# Tuning a minibinder against a family I36 peptidase inhibitor

The target is a protein of peptidase inhibitor family I36 from Streptomyces aurantiacus.

Target sequence: MAAALGAAAVATASAPAAADVSAKFWDTKCNFGRACVYKLHGPEGRNWWNIEHCGYTPLNDYFTHAKAHGNSFRVYYNDNPNQWDYVAAGTDRPIGQGGDRASGVTVYC

Its binding site spans strands and loops. The strands supply F32, G33, R34, K67, G90, T91 and D92, and the loops add K29, C54, H69, G70, N71, A89 and C109, among others. The binder is a helical minibinder of 71 residues.

Starting binder: QRRRRRGEPVDRAELRAALRRVRAGTASRDVVAYLVDAAEDMDDDEFELYLDRAGVSIASLAALARRLGLI

Here is the predicted structure of the unmutated complex.
């Protein structure tokens, strides 16, 4: 940014810190009490995304299965409130239909 | 009931007694903590069979554990 200062003027936009969501939620299983969406494979067997909170949690990934190891939940796709799969408490089932991006879940506690 | 050590076999008589207290609405925080630990150390299907036989839904147990700050 010396006289050219382009860096400062161009870089005035705030760069948000990356959310460390994925590292906290990936596990080798669906832990007790969690709503989970999962893939058939993942690095080091960490292919289960465990949802910690009641209510809505945003997502941005693709999953083939879900397990309600506690409360029931809905998985929403493509930021579309009318496109979802319901996962009843205590069930483990396929979800999505390939190609649909999971955009969030709502857990009913 | 008390928190058992990780890796100890889950005593099934103790498990049934803890679930009866949950069903009756008399389970202490320690009893629920025991159940959370037992759930992690047992086969999921077997644990759920004990829940079903005790008349305790997995959703209600999870909600209770969450209210108590255990999960």
């Amino acid at each position: 940014m010396a006289a050219a200062l382009g860096a400062a003027a161009v870089a005035t936009a705030s760069a948000p810190a990356a959310a460390d969501v994925s590292a906290k939620f990936w596990d080798t299983k669906c832990n007790f009490g969690r709503a989970c969406v999962y893939k058939l494979h993942g690095p080091e067997g960490r292919n289960w995304w465990n949802i910690e909170h009641c209510g809505y949690t945003p997502l941005n990934d693709y999953f083939t299965h879900a397990k309600a190891h506690g409360n029931s939940f809905r998985v929403y796709y493509n930021d579309n409130p009318n496109q979802w799969d319901y996962v009843a408490a205590g069930t483990d089932r396929p979800i999505g239909q390939g190609g649909d991006r999971a955009s969030g879940v709502t857990v009913y506690c | 009931q008390r928190r058992r050590r990780r890796g100890e076999p889950v005593d099934r008589a103790e498990l049934r007694a803890a679930l009866r207290r949950v069903r009756a609405g008399t389970a202490s925080r320690d009893v629920v903590a025991y159940l959370v630990d037992a759930a992690e150390d047992m086969d999921d299907d077997e644990f759920e069979l004990y829940l079903d036989r005790a008349g305790v839904s997995i959703a209600s147990l999870a909600a209770l554990a969450r209210r108590l700050g255990l999960i």

Each mutant makes one swap in the parent sequence, meaning the best binder so far. All structures and effects on binding described here come from computation, not experiment.

## 1. V36Y

Is predicted binding lower or higher after V36Y? Much lower.

V36, on the binder's second helix, rests against the ring of target F32. With tyrosine there, the binder cannot be placed reliably, perhaps because a second ring is too bulky for the space.

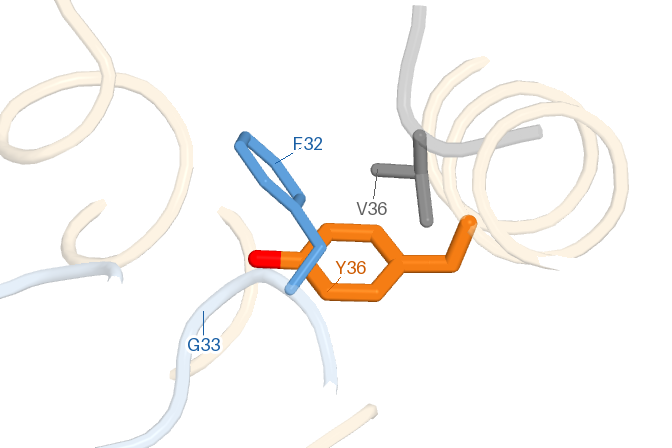
V36Y is shown with the old side chain in gray, the new one in orange, and target F32 and G33 in blue. Throughout, dashed lines are the polar contacts of just the one model drawn; the text counts only contacts that most of the models share.

## 2. A39W

What is the likely effect of A39W? Likely a large loss in binding.

One turn along the same helix, binder A39 also touches target F32. Tryptophan leaves the complex without a dependable model. Its double ring probably cannot fit where a single methyl group sits.

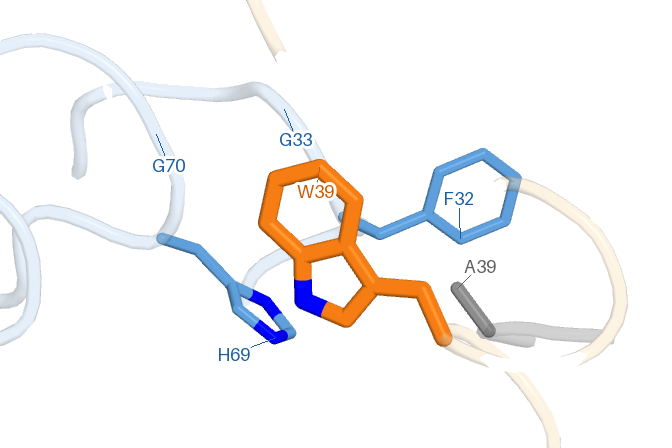
A39W is shown with target F32, G33, H69 and G70.

## 3. E40Y

What do you predict for target engagement after E40Y? Probably weaker engagement.

Binder E40, on helix 2, forms a salt bridge with target K29 and a hydrogen bond to the backbone of target F32. Tyrosine makes neither, though its own backbone bonds to K29. Binder D44 takes up a salt bridge with K29, while binder A59 loses touch with target N71. The new links apparently do not make up for the lost ones.

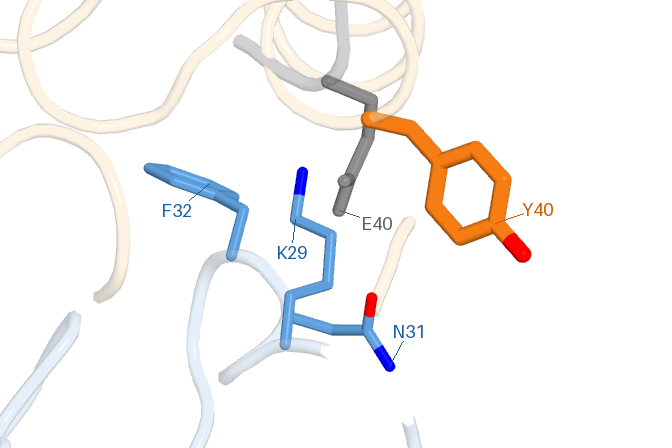
E40Y is shown beside target K29, N31 and F32.

## 4. I58M

How does I58M change affinity for the target? It probably lowers it.

I58, on the binder's fourth helix, nestles against target F32, H69 and A89. Methionine is also hydrophobic, but longer, unbranched and more flexible. Shape may therefore matter here, although the mutant's placement is too uncertain to show which contacts change.

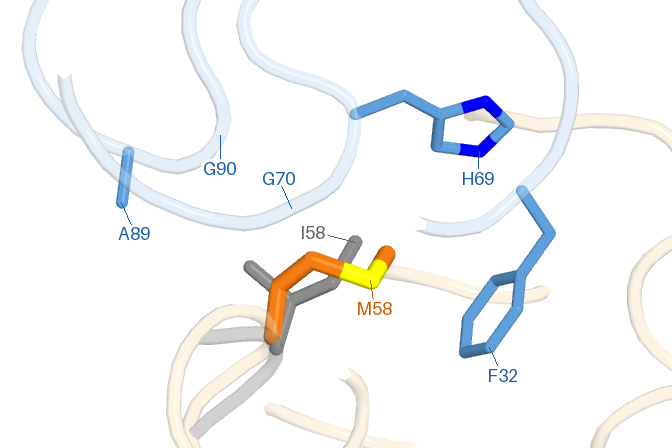
I58M is shown among target F32, H69, G70, A89 and G90.

## 5. D44S

Is it true that D44S and the parent sequence bind about equally? False; the mutant is predicted to bind better.

Binder D44, on helix 3, forms a salt bridge with target K67 and leans on target H69. Serine keeps only the H69 contact, but its neighbours step in: binder D45 pairs with K67, and binder E48 hydrogen-bonds to H69. These gains seem to outweigh D45 nearing the like-charged target D92, and binder R66 and I71 losing contact with target C109 and G33, respectively. D44S is carried forward.

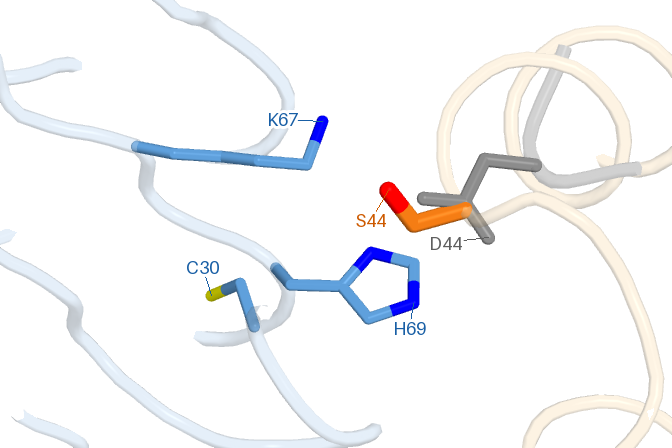
D44S is shown with target C30, K67 and H69.

## 6. A59Y

Does modelled binding go down or up after A59Y? Sharply down.

Binder A59, on helix 4, lies against target N71. Tyrosine preserves that contact and adds a hydrogen bond to the backbone of target C109, but binder I58 loses target G70. The large ring may disturb the neighbouring packing, though the contacts alone do not explain so steep a drop.

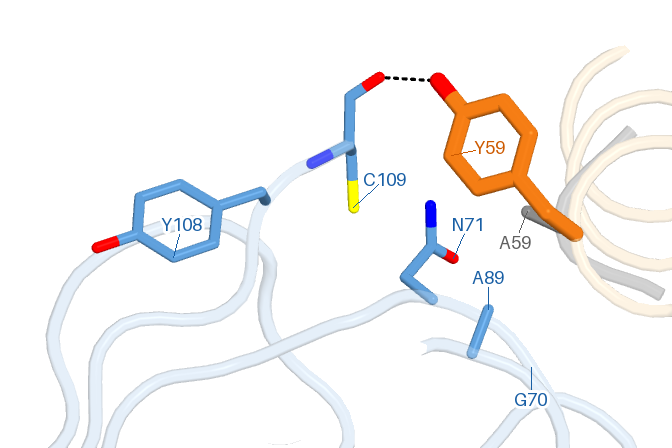
A59Y is shown near target G70, N71, A89, Y108 and C109.

## 7. I58V

What is I58V likely to do? It likely weakens binding.

In the parent sequence, binder I58 now meets target F32, H69, G70 and A89. Valine retains the branching and most of this packing, but is one carbon smaller and no longer reaches A89. Together with the methionine result, this suggests that both reach and shape count.

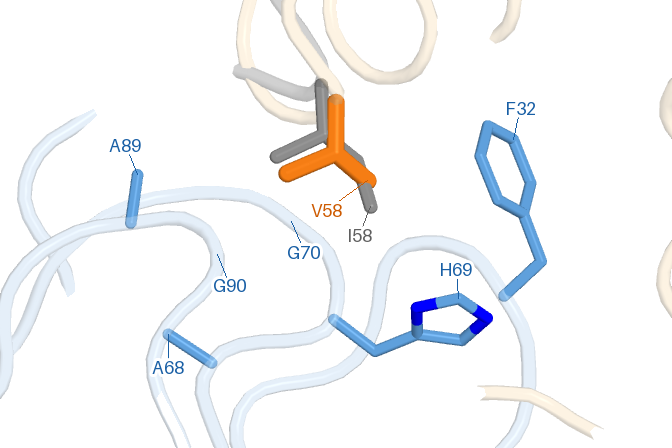
I58V is shown among target F32, H69, G70 and A89.

## 8. R66E

What would you expect of target engagement after R66E? Probably far weaker engagement.

Binder R66, on helix 4, hydrogen-bonds to target N71 and the backbone of target G33, and touches target C54. It also sits near the positive target R34, which could attract a glutamate. Yet the mutant has no trustworthy bound arrangement. A plausible reason is that glutamate's side chain is shorter and cannot donate hydrogen bonds as arginine's does.

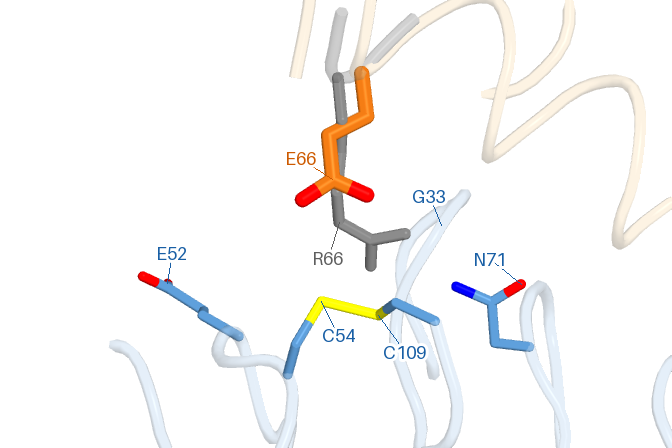
R66E is shown with target G33, E52, C54, N71 and C109.

## 9. E40N

How does E40N affect affinity? It probably raises it.

At this stage, binder E40 holds target K29 through a salt bridge and a hydrogen bond from its own backbone. Asparagine keeps that backbone bond and trades the salt bridge for a hydrogen bond to the backbone of target F32. Tyrosine lacks this link to F32, so a well-placed polar group may matter more here than charge. E40N joins D44S in the parent sequence.

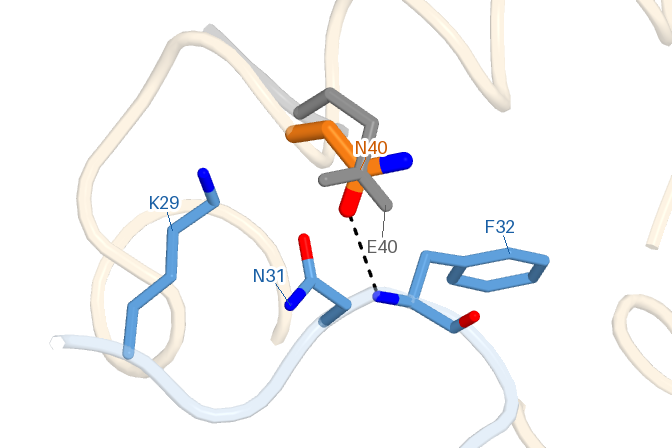
E40N is shown beside target K29, N31 and F32.

## 10. A39G

True or false: A39G binds about as well as the parent sequence? False; its predicted binding is far worse.

The methyl group of binder A39 presses on target F32, whereas glycine only grazes target F32 and H69. Glycine also tends to loosen helices, which may add to the cost. The position appears sensitive to losing bulk as well as gaining it.

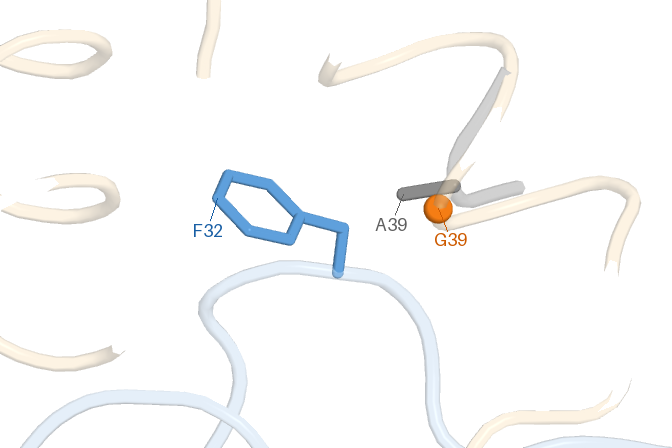
A39G is shown next to target F32.

## 11. A62L

Is computed binding lower or higher with A62L? Far lower.

Binder A62 meets target F32 from helix 4. With leucine, no convincing complex emerges. The helix probably approaches the ring too closely to admit a larger side chain, even a hydrophobic one.

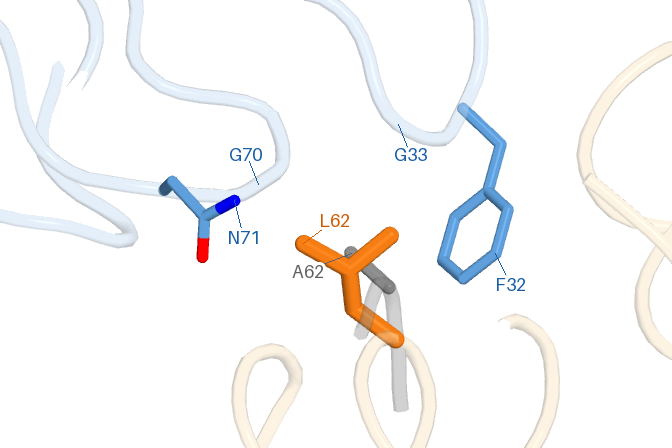
A62L is shown with target F32, G33, G70 and N71.

## 12. A59L

What is the likely result of A59L? Likely a loss in binding.

Binder A59 here only brushes target G70, N71 and A89. Leucine makes fuller contact with N71 and A89, but binder I58 loses its own contact with A89. As with tyrosine, a larger residue at 59 seems to gain contacts at its neighbour's expense.

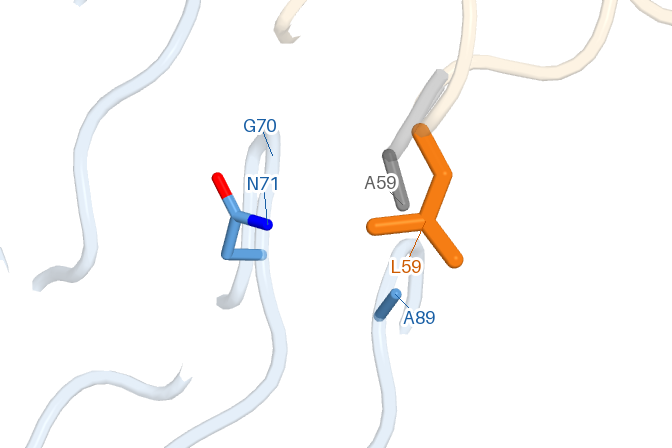
A59L is shown near target G70, N71 and A89.

## 13. A62G

Can you predict how A62G affects target engagement? Engagement is probably much weaker.

Without its methyl group, binder position 62 scarcely reaches target F32. Binder R66 also exchanges its hydrogen bond to target N71 for one to the backbone of target E52. Lost packing and a more flexible helix may both contribute. With leucine also disfavoured, alanine looks like the size that fits.

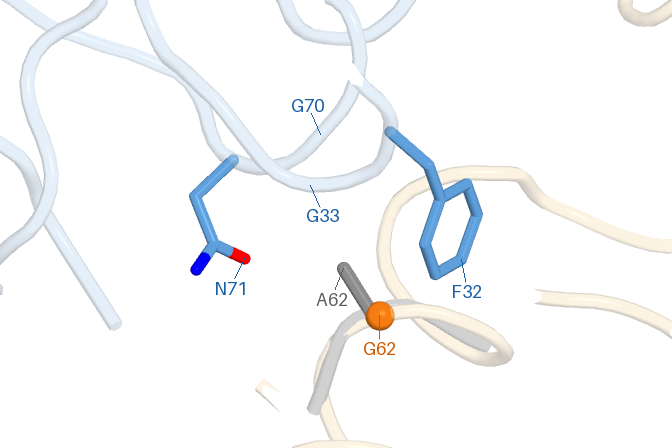
A62G is shown with target F32, G33, G70 and N71.

## 14. E48W

What does E48W do to affinity? It probably raises it.

Binder E48, on helix 3, forms a salt bridge with target K67, hydrogen-bonds to target H69, and touches both H69 and target G90. Tryptophan gives up the polar links and lies across target K67, H69, G90 and T91. Binder D45 loses its salt bridge to K67, but binder S44 now hydrogen-bonds to that lysine, and binder I58 reaches G90.

A broad ring plausibly suits this patch, since glycine leaves the backbone exposed and both histidine and the stem of lysine offer surfaces for packing. E48W is kept alongside D44S and E40N.

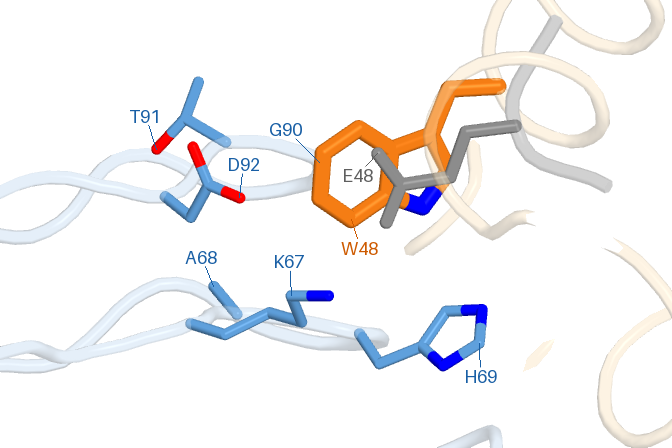
E48W is shown with target K67, H69, G90, T91 and D92.

## 15. V36A

Is it true that V36A and the parent sequence bind about equally? True, according to the prediction.

Alanine at binder position 36 still touches target F32, and the surrounding contacts reshuffle. Binder A65 gains contact with F32 as binder F47 loses it, and binder N40 settles against target K29. Binder I58 loses target G90, and binder R66 loses its bond to target G33. The changes appear to cancel, and the parent sequence keeps valine.

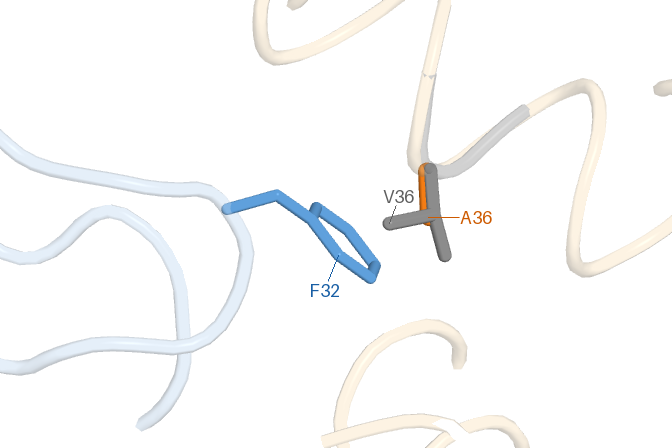
V36A is shown next to target F32.

## 16. S44Y

Should we expect lower or higher binding after S44Y? Much lower binding is expected.

Binder S44 hydrogen-bonds to target K67. Tyrosine bonds instead to the backbone of target C30 and touches C30, K67, H69 and the target's own W48, while binder I58 loses target G70. The added contacts do not explain the loss, though the bulky ring may nudge the binder out of its close fit.

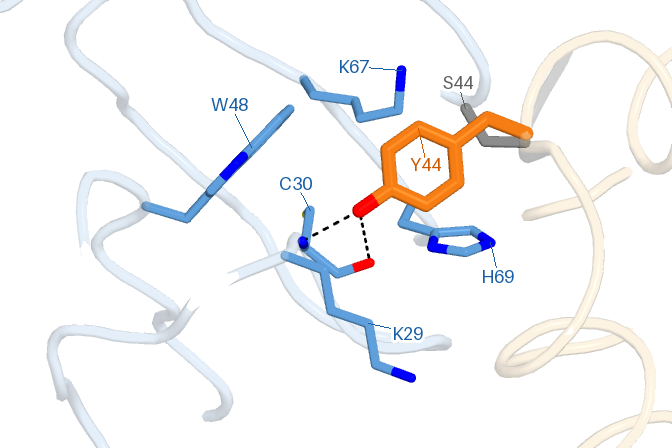
S44Y is shown among the target's K29, C30, W48, K67 and H69.

## 17. I58F

What effect is I58F likely to have? Likely a large loss in binding.

Binder I58 now fits against target F32, H69, G70, A89 and G90. Phenylalanine leaves the binder's position unresolved. Its rigid, flat ring probably mismatches a space that also favours isoleucine over methionine and valine.

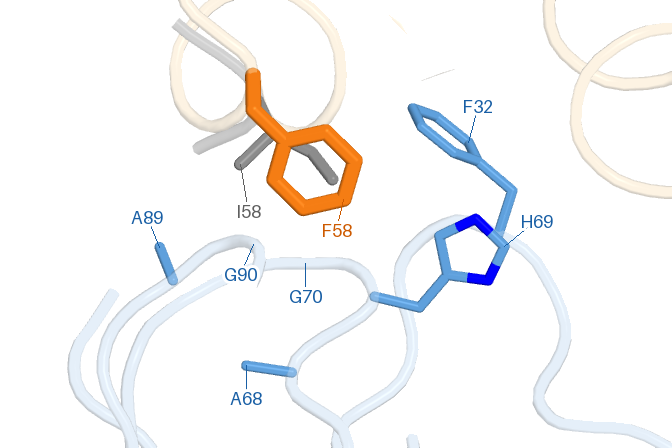
I58F is shown among target F32, H69, G70, A89 and G90.

## 18. A39R

What is your prediction for target engagement with A39R? Probably far weaker engagement.

The swap puts a long, charged side chain where binder A39 meets target F32. The resulting model is too uncertain to read contacts from. Crowding is a likely cause, and burying a charge could add to it.

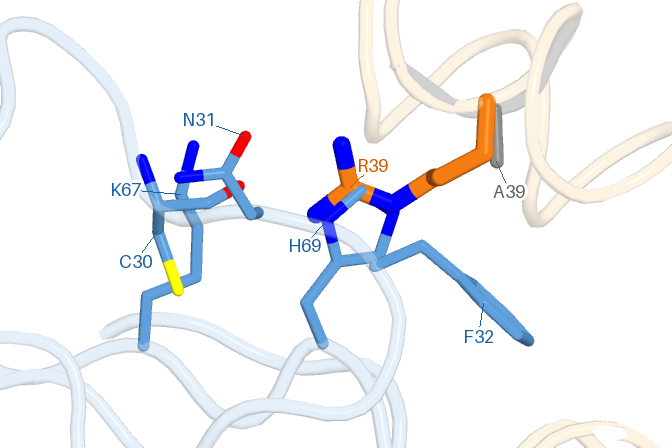
A39R is laid onto the earlier design's pose, with target C30, N31, F32, K67 and H69.

## 19. A39L

How does A39L change affinity? It probably lowers it greatly.

Leucine keeps binder position 39 hydrophobic, which in principle suits target F32, yet it yields no reliable bound structure. Taken with tryptophan, arginine and glycine, this points to size as the main constraint.

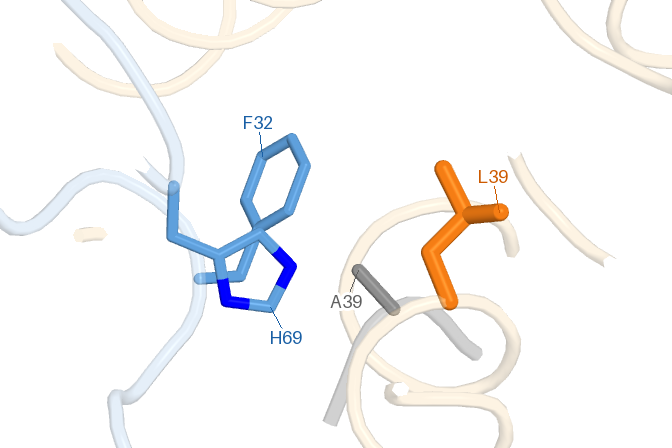
A39L is shown beside target F32 and H69.

## The resulting design

The best design carries E40N, D44S and E48W. It is predicted to bind far better than the starting binder, and its interface is modelled with confidence.

Final binder: QRRRRRGEPVDRAELRAALRRVRAGTASRDVVAYLVDAANDMDSDEFWLYLDRAGVSIASLAALARRLGLI

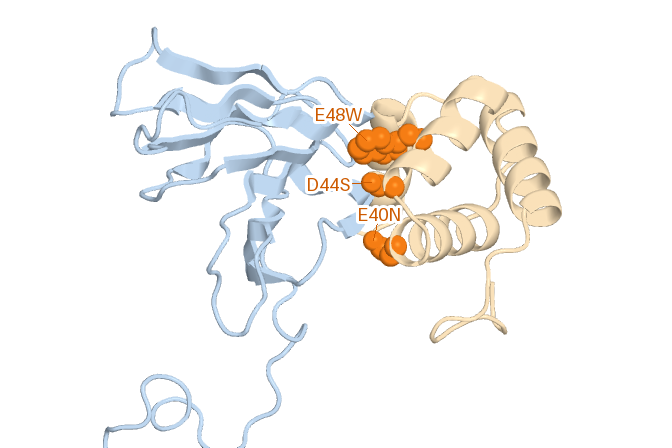
The final complex is shown with the target in pale blue, the binder in pale orange, and the side chains that differ from the start as orange spheres.

## What this target wants from a binder

The predictions favour a snug hydrophobic pocket around target F32, built from binder V36, A39, F47, I58, L61 and A62. Alanine is preferred at 39 and 62, where both glycine and the larger residues tried fare badly. Isoleucine is preferred at 58, which also reaches the target's H69 and A89 loops. Position 36 accepts valine or alanine, but not tyrosine. Positions 47 and 61 remain untested.

Around this pocket, the predictions favour short, neutral hydrogen-bonding side chains: asparagine at 40 for the backbone of target F32, and serine at 44 for target K67. They also favour arginine over glutamate at 66, by the backbone of target G33, and a small alanine at 59, by target N71.

Of the positions tried, only 48 benefits from added bulk, with tryptophan covering target K67, H69, G90 and T91. The models argue against large side chains at 36, 39, 44, 59 and 62, and against aromatic rings at 40 and 58. They also suggest that a salt bridge is worth giving up when a closer fit or a better-placed hydrogen bond replaces it.